# Mutating a nanobody against a phage-associated protein

The surface covered by this nanobody is mostly loop, bordered by short stretches of helix and strand, and it mixes aromatic side chains with charges of both signs. It belongs to a putative phage-associated protein from Butyricimonas faecihominis.

Target sequence: MKSEAIALANYFVDLAKRDNKPLRQWGLMKRVYITYGFYLALYDKSILDPTVDRVEAWDKGPVITTVQEQFKYYKGDITGKASIGDETPELTDNSVKAVADMVWKRYTGYTDQQLVDLLHREGTPWSLCYRKGANATIPDLYTKTYYLKIVENLRARKANEQ

Starting nanobody: EVQLVESGGGLVQAGGSLRLSCAASGRIDDKYDVGWFRQAPGKERTFVARINLRTDIKYYADSVKGRFTISRDNAKNTVYLQMNSLKPEDTAIYYCAAIEDRGNDDDELYWGQGTQVTVSS

Backbone model:
């Protein structure tokens, strides 16, 4: 059963090409994870399939293992989309696209290292789970709780701007 | 430590076939993903095909689907790329690569030296 993880990664490859913006493994991975986090918070649903996808705390931040598997040969700029067998997965759900677009816009000015630093901060789901060498699971609940707080703050800010 | 040596490149007319081999000097076990990449003059190196040695799942770039087939011979520690219906745009240096995916940021990636494929019209 396919998760949306690879389709979402491919969507970010399309956005990077559209905007003529370099995209590398860490930047791709962190944007996929952040989108997964916002989607959990906004829709109370996961874009992942737990039978095939793992969300793990690695040295450089959260990793969605199915995305890492597809893009691991890129040590430089990502120049193409991932395929699974004969298919090139694409997003079909407009709600996932909308969250991906928001994440792309919100973090467009961040370097890969700035995204890593953001996700390493004390109190993040990664920081709560990380142990060197363990590739420890980051539970959905930790990620959902964290991004719910961000969504609440954004809603409060928008209300004040009216 | 793994060393990769490609062979089987050469000059062929459009519509023809070639078979590339990637022989590994070190043991390639089920922790490895082995792939073929190509680099045309003035272009970046691009993905062609790969095989996951644990699962036997094969992946292909859209531009080669239906024409190229990746396979392996474990007894010979070799991965093959059968290239059929070759086109001039397939002209490139073809590289074999292997990555030992240990599930961390320091996975080791090995490259061969490359073999030239030239497809004349």

All structures and outcomes here are model predictions that no experiment has checked. Each mutant was compared with the template, the best design up to that point, and mutations were always in the binder. Numbering runs sequentially along each chain, without an antibody numbering scheme.

## 1. Asp33Ser + Leu109Val

Shortening these side chains in CDR1 and CDR3 was computed to be unfavorable. Neither the starting nanobody nor the mutant settled into a reliable position on the target, so there were no contacts to explain the difference.

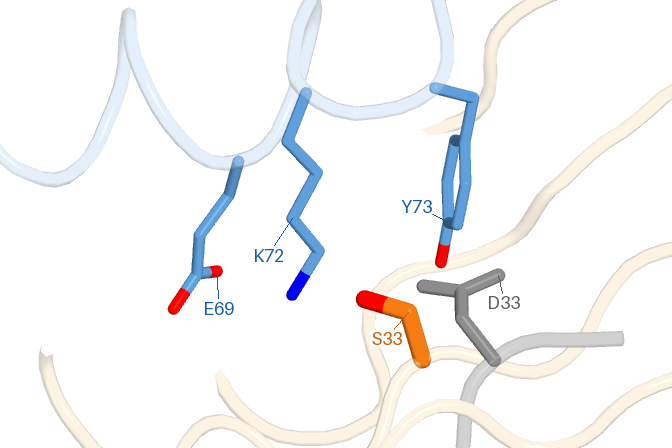
Asp33Ser near target Glu69, Lys72 and Tyr73, with the old side chain gray, the new one orange and target residues blue. The close-ups each come from a single predicted structure, whose polar contacts are dashed; the text follows the consensus of the predictions, so the two can differ.

## 2. Ile99Gly + Asn104Gln

This CDR3 pair was predicted to weaken binding. It removed a branched hydrophobic side chain and lengthened an amide, but the binding mode remained uncertain and the cause could not be traced.

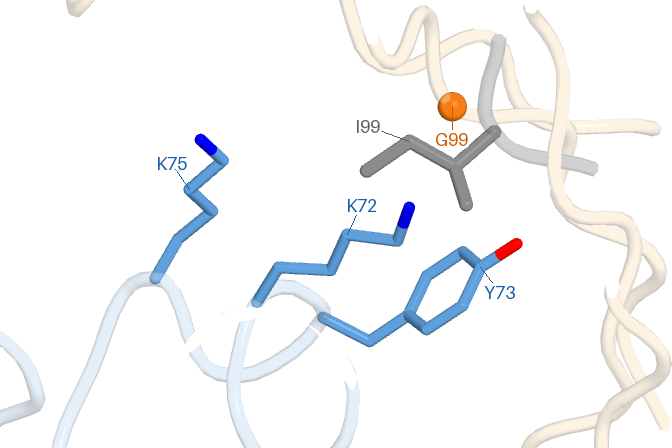
Ile99Gly with target Lys72, Tyr73 and Lys75.

## 3. Gly35Arg + Gly103Phe

Putting large side chains in place of glycines in CDR1 and CDR3 was computed to be unfavorable. Again the model could not place the nanobody with confidence, leaving the result unexplained.

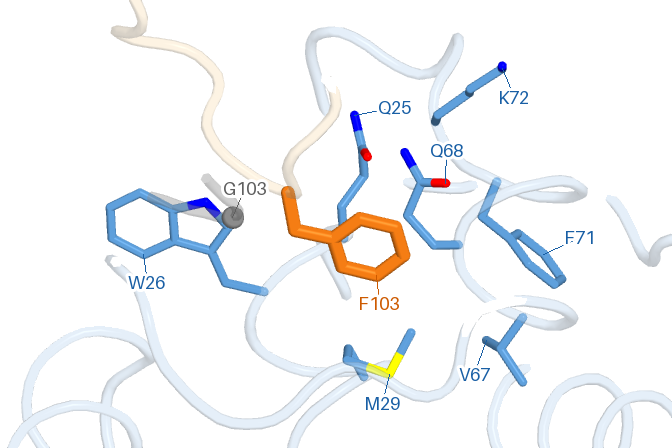
Gly103Phe, with the old binder laid onto the new pose, near target Gln25, Trp26, Gln68, Phe71 and Lys72.

## 4. Asp101Asn + Leu109Phe

Weaker binding was predicted for this mutant, which lost a charge and gained an aromatic ring in CDR3. It offered no dependable contacts to interpret, and the starting sequence remained the template.

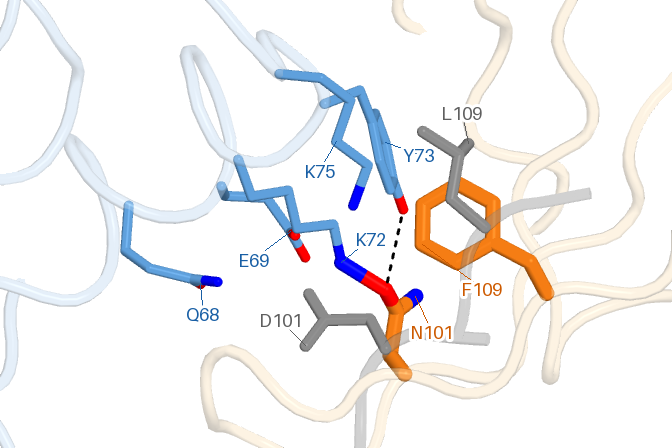
Asp101Asn + Leu109Phe with target Gln68, Glu69, Lys72, Tyr73 and Lys75.

## 5. Arg50Phe + Gly103Arg + Asn104Thr

These mutations were predicted to strengthen binding greatly, and the mutant became the template. A well-defined complex now appeared. In CDR2, Phe50 packed against target Tyr73. In CDR3, Arg103 formed a salt bridge with target Glu56, lay against target Trp58 and made a backbone hydrogen bond to target Asn135, while Thr104 only grazed that tryptophan.

Arginine suits an acid beside an aromatic ring, since it can pair with one and lie flat on the other, although here it also came close to the like charge of target Arg54. The three contributions could not be separated.

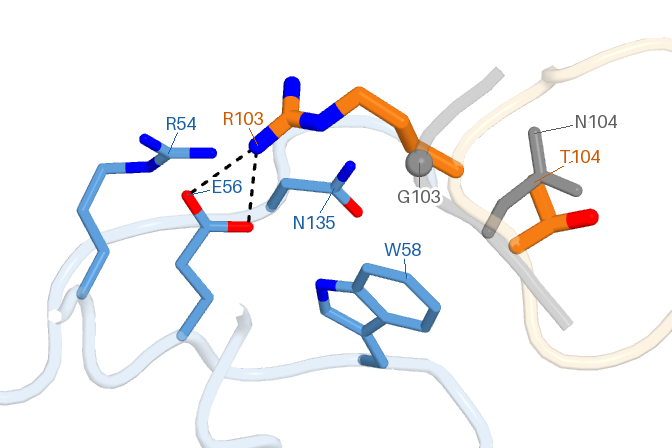
Gly103Arg + Asn104Thr with target Arg54, Glu56, Trp58 and Asn135.

## 6. Ile99Asp + Asp107Val

This exchange of charged and hydrophobic residues in CDR3 was computed to be favorable and was carried forward. Ile99 had simply packed on target Tyr73. Asp99 kept that contact, hydrogen-bonded to the tyrosine and formed a salt bridge with target Lys72. Asp107 had only brushed target Lys72 and Lys75, whereas Val107 packed on Lys72 and Tyr73 and made a backbone hydrogen bond to Lys75.

Binder Asp105 also gained contacts with target Trp26, while binder Tyr59 and Leu109 lost some packing. The acid had apparently moved to where it could pair with a lysine, leaving valine to supply nonpolar surface.

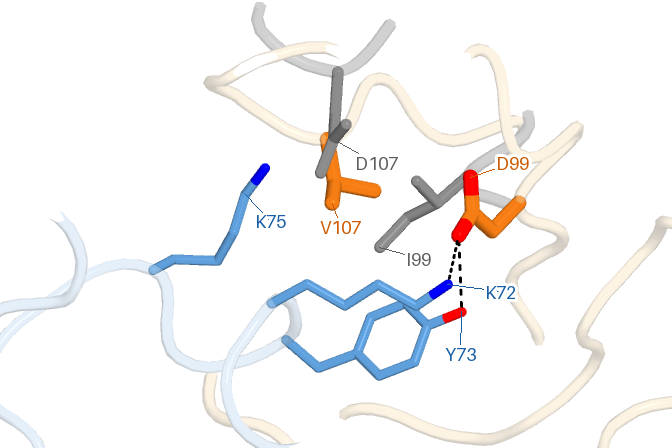
Ile99Asp + Asp107Val with target Lys72, Tyr73 and Lys75.

## 7. Asn52Lys + Ile57Thr

Stronger binding was predicted for this CDR2 pair, which entered the template. Asn52 had made no lasting contact, but the longer Lys52 reached target Glu69 to form a salt bridge, despite the nearby positive charge of target Lys72. Position 57 had no persistent contact before or after. The salt bridge was therefore the likelier explanation, though it was not tested alone.

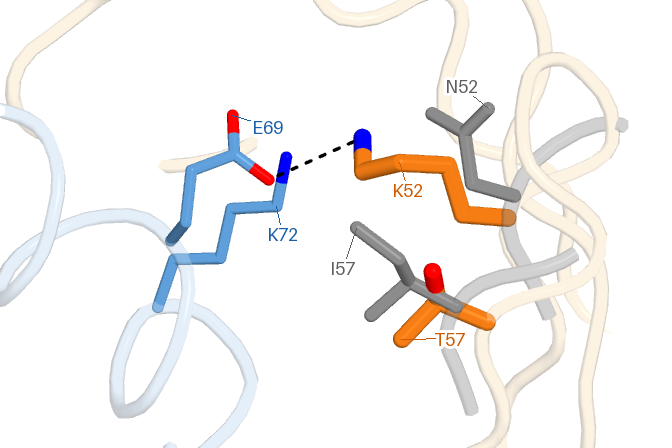
Asn52Lys + Ile57Thr with target Glu69 and Lys72.

## 8. Asp105Tyr + Val107Gln

This CDR3 mutant was computed to be strongly unfavorable, and the complex was no longer well defined. Asp105 had nestled against target Trp26, Trp58 and Lys60, hydrogen-bonding to the backbone of target Asp59 and Lys60. Val107 had packed on target Lys72 and Tyr73. Tyrosine may have been too bulky for the first site, or glutamine too polar for the second.

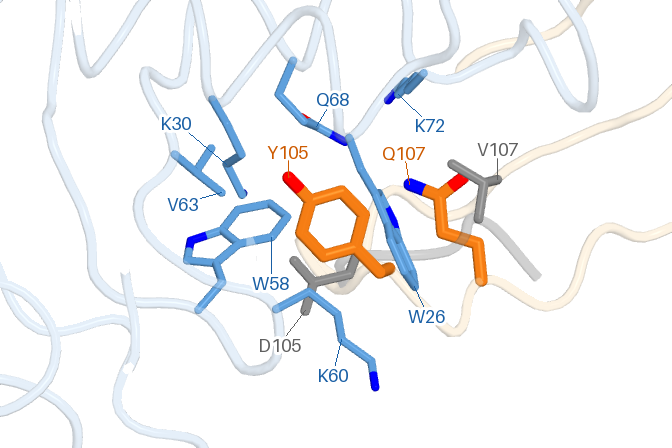
Asp105Tyr + Val107Gln with target Trp26, Trp58, Lys60, Gln68 and Lys72.

## 9. Asp101Gln + Asp106Asn

Turning these CDR3 acids into amides left predicted binding essentially unchanged, and the template was retained. Asp101 had formed a salt bridge with target Lys72 while sitting close to the like charge of target Glu69. Gln101 hydrogen-bonded to the lysine without that repulsion. Asn106, however, touched target Trp26 more lightly than Asp106 had, so small gains and losses may have cancelled.

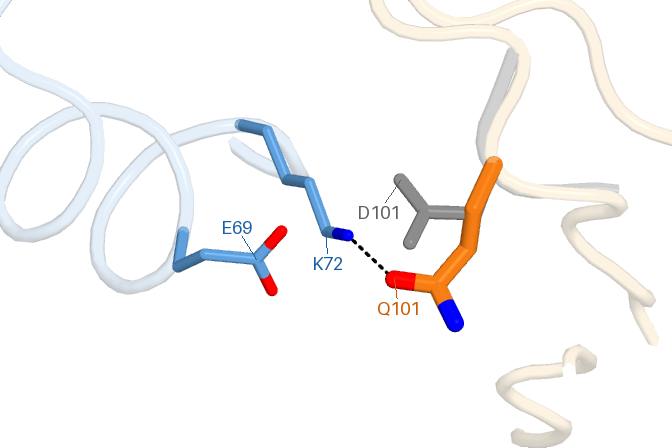
Asp101Gln with target Glu69 and Lys72.

## 10. Phe50Arg + Asp101Asn + Val107Pro

The combination was predicted to weaken binding and was dropped. Arg50 still packed on target Tyr73 and added a salt bridge and a hydrogen bond to target Glu69, but it brought positive charge close to target Lys72. Asn101 hydrogen-bonded to that lysine in place of the salt bridge. Pro107 kept the backbone hydrogen bond to target Lys75 but lost the valine's packing.

Binder Asp33 also lost its bonds to target Lys72 and Tyr73. These losses plausibly outweighed the new salt bridges, including one from binder Asp106 to target Lys75.

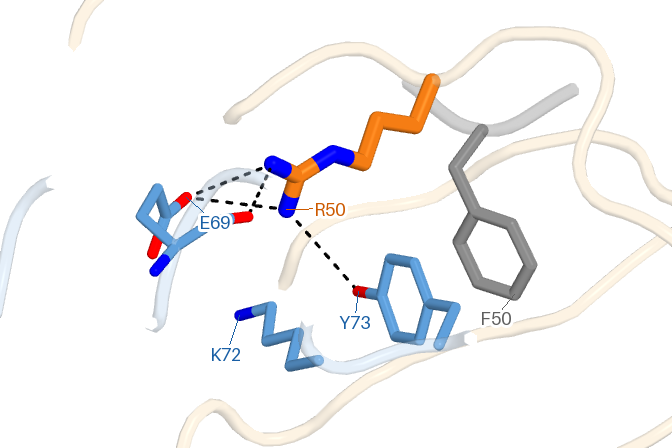
Phe50Arg with target Glu69, Lys72 and Tyr73.

## 11. Phe50Arg + Asp99Asn + Asp101Asn

A large weakening of binding was predicted for this set. Arg50 and Asn101 made the same contacts as in the preceding mutant. Asn99 still packed on target Tyr73 but lost both the hydrogen bond to it and the salt bridge to target Lys72. That lysine had thus lost two acidic partners and acquired a cationic neighbor, a likely reason for the size of the penalty.

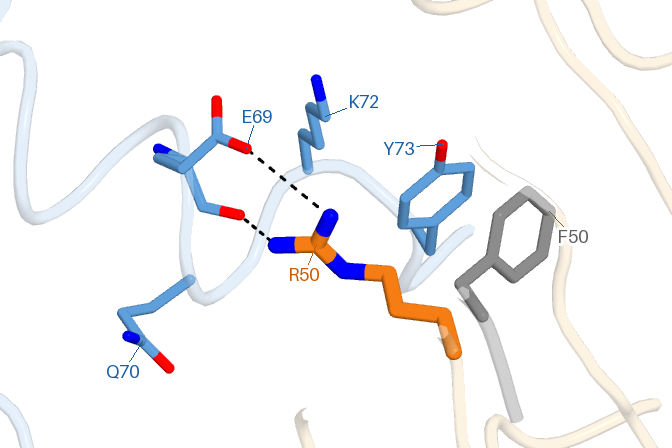
Phe50Arg with target Glu69, Gln70, Lys72 and Tyr73.

## 12. Asp99Lys + Asp105Asn

This pair was computed to be highly unfavorable. Lys99 gave up the aspartate's contacts with target Tyr73 and only skimmed target Lys72, whose charge it now shared. Asn105 preserved the hydrogen bonds to the backbone of target Asp59 and Lys60 but lost contact with target Trp26. Binder Phe37 and Val107 lost some packing too. The charge reversal looked the more damaging change, although it was not isolated.

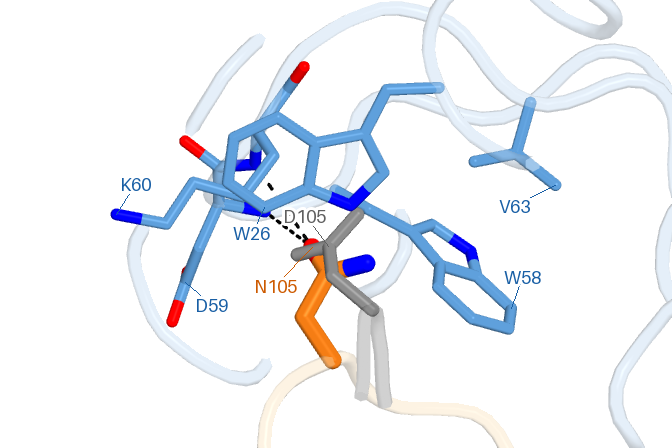
Asp105Asn with target Trp26, Trp58, Asp59, Lys60 and Val63.

## 13. Thr104Leu + Asp105Ala

These two hydrophobic replacements in CDR3 were predicted to weaken binding. Leu104, like the threonine, made only glancing contact with target Trp58 and Gln68. Ala105 still packed on target Trp26 and Lys60 but lost Trp58 and all of the aspartate's hydrogen bonds. A new salt bridge from binder Asp106 to target Lys60 apparently did not compensate.

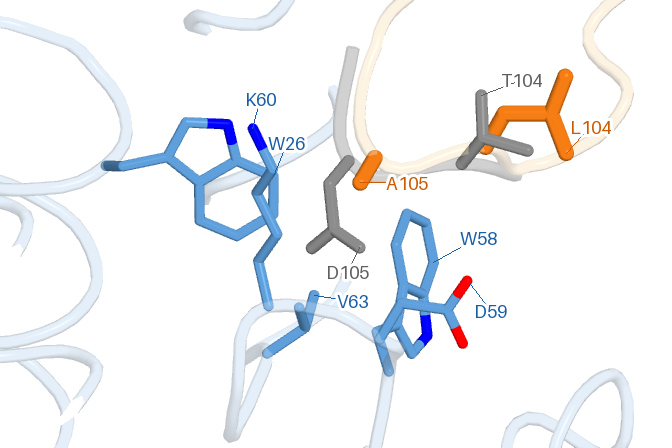
Thr104Leu + Asp105Ala with target Trp26, Trp58, Asp59, Lys60 and Val63.

## 14. Phe50Ile + Leu109Tyr

The model predicted much weaker binding for this mutant. Ile50 still packed on target Tyr73, and Tyr109 packed on target Lys75, whereas Leu109 had only brushed Tyr73. However, binder Phe37 and Asp99 both lost their hold on Tyr73, even as binder Tyr59 gained contact with it. Either mutation could have disturbed the fit around that ring.

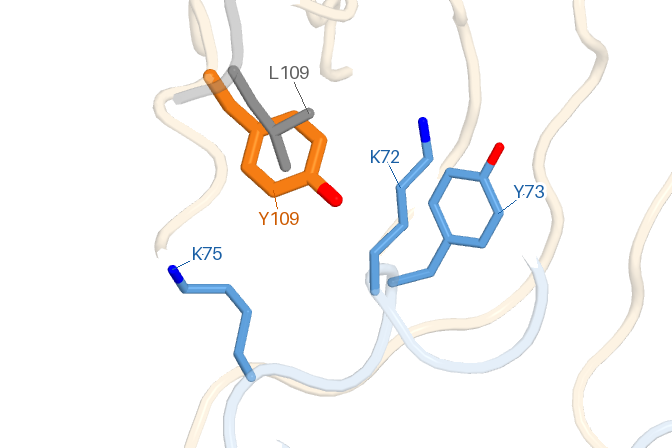
Leu109Tyr with target Lys72, Tyr73 and Lys75.

## 15. Tyr59Leu + Asp101Asn

This mutant was computed to be favorable and replaced the template. In CDR2, Tyr59 had rested on target Gln70, whereas Leu59 packed against target Tyr73, adding hydrophobic cover to the ring. Asn101 hydrogen-bonded to target Lys72, giving up the salt bridge but escaping the repulsion from target Glu69. Since Asp101Asn had also appeared in unfavorable mutants, the leucine was an appealing explanation, but neither mutation was tested alone.

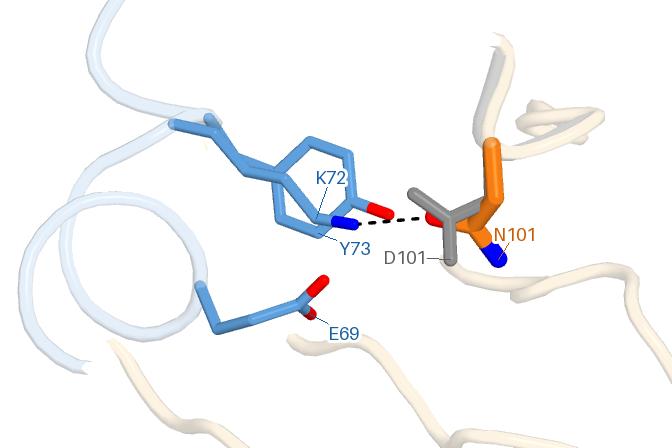
Asp101Asn with target Glu69, Lys72 and Tyr73.

## The resulting design

Mutant 15 was the best overall, combining its own mutations with those of mutants 5, 6 and 7. Its interface was modelled with confidence, and it was predicted to bind far more strongly than the starting nanobody.

Final nanobody: EVQLVESGGGLVQAGGSLRLSCAASGRIDDKYDVGWFRQAPGKERTFVAFIKLRTDTKLYADSVKGRFTISRDNAKNTVYLQMNSLKPEDTAIYYCAADENRRTDDVELYWGQGTQVTVSS

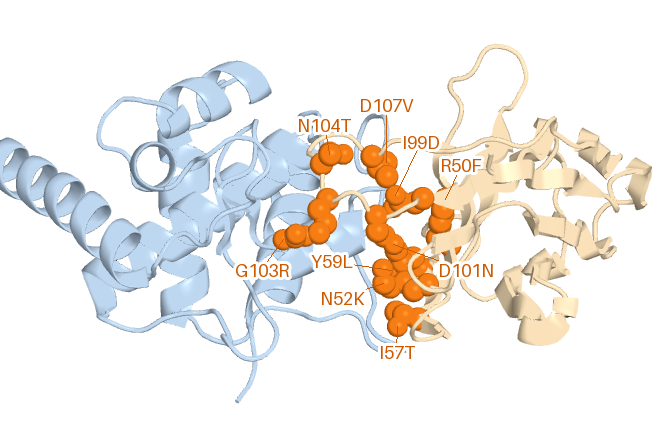
The whole final complex, with the target pale blue, the binder pale orange and side chains that differ from the start as orange spheres.

## What this target wants from a binder

The predictions favored enclosing target Tyr73 with hydrophobic side chains: Phe50, Leu59 and Val107, together with framework Phe37 and Phe47. They also favored acids at binder positions 33 and 99, each pairing with target Lys72 and hydrogen-bonding to Tyr73. Between target Lys72 and Glu69, a neutral amide sufficed at binder position 101, while binder Lys52 supplied a partner for the glutamate.

On the neighboring tryptophan patch, the favored designs had Arg103 against target Glu56 and Trp58, and a compact Asp105 that touched target Trp26 while hydrogen-bonding to the target backbone. Framework Asp62 and Lys65 extended the interface to the loop around target Lys81.

The changes to avoid, all judged in combination with others, were removing or reversing the charge at binder position 99, putting a bulky or nonpolar residue at 105, and replacing Phe50 or Val107. New salt bridges did not rescue mutants that lost established contacts around target Lys72, Tyr73 or the tryptophans.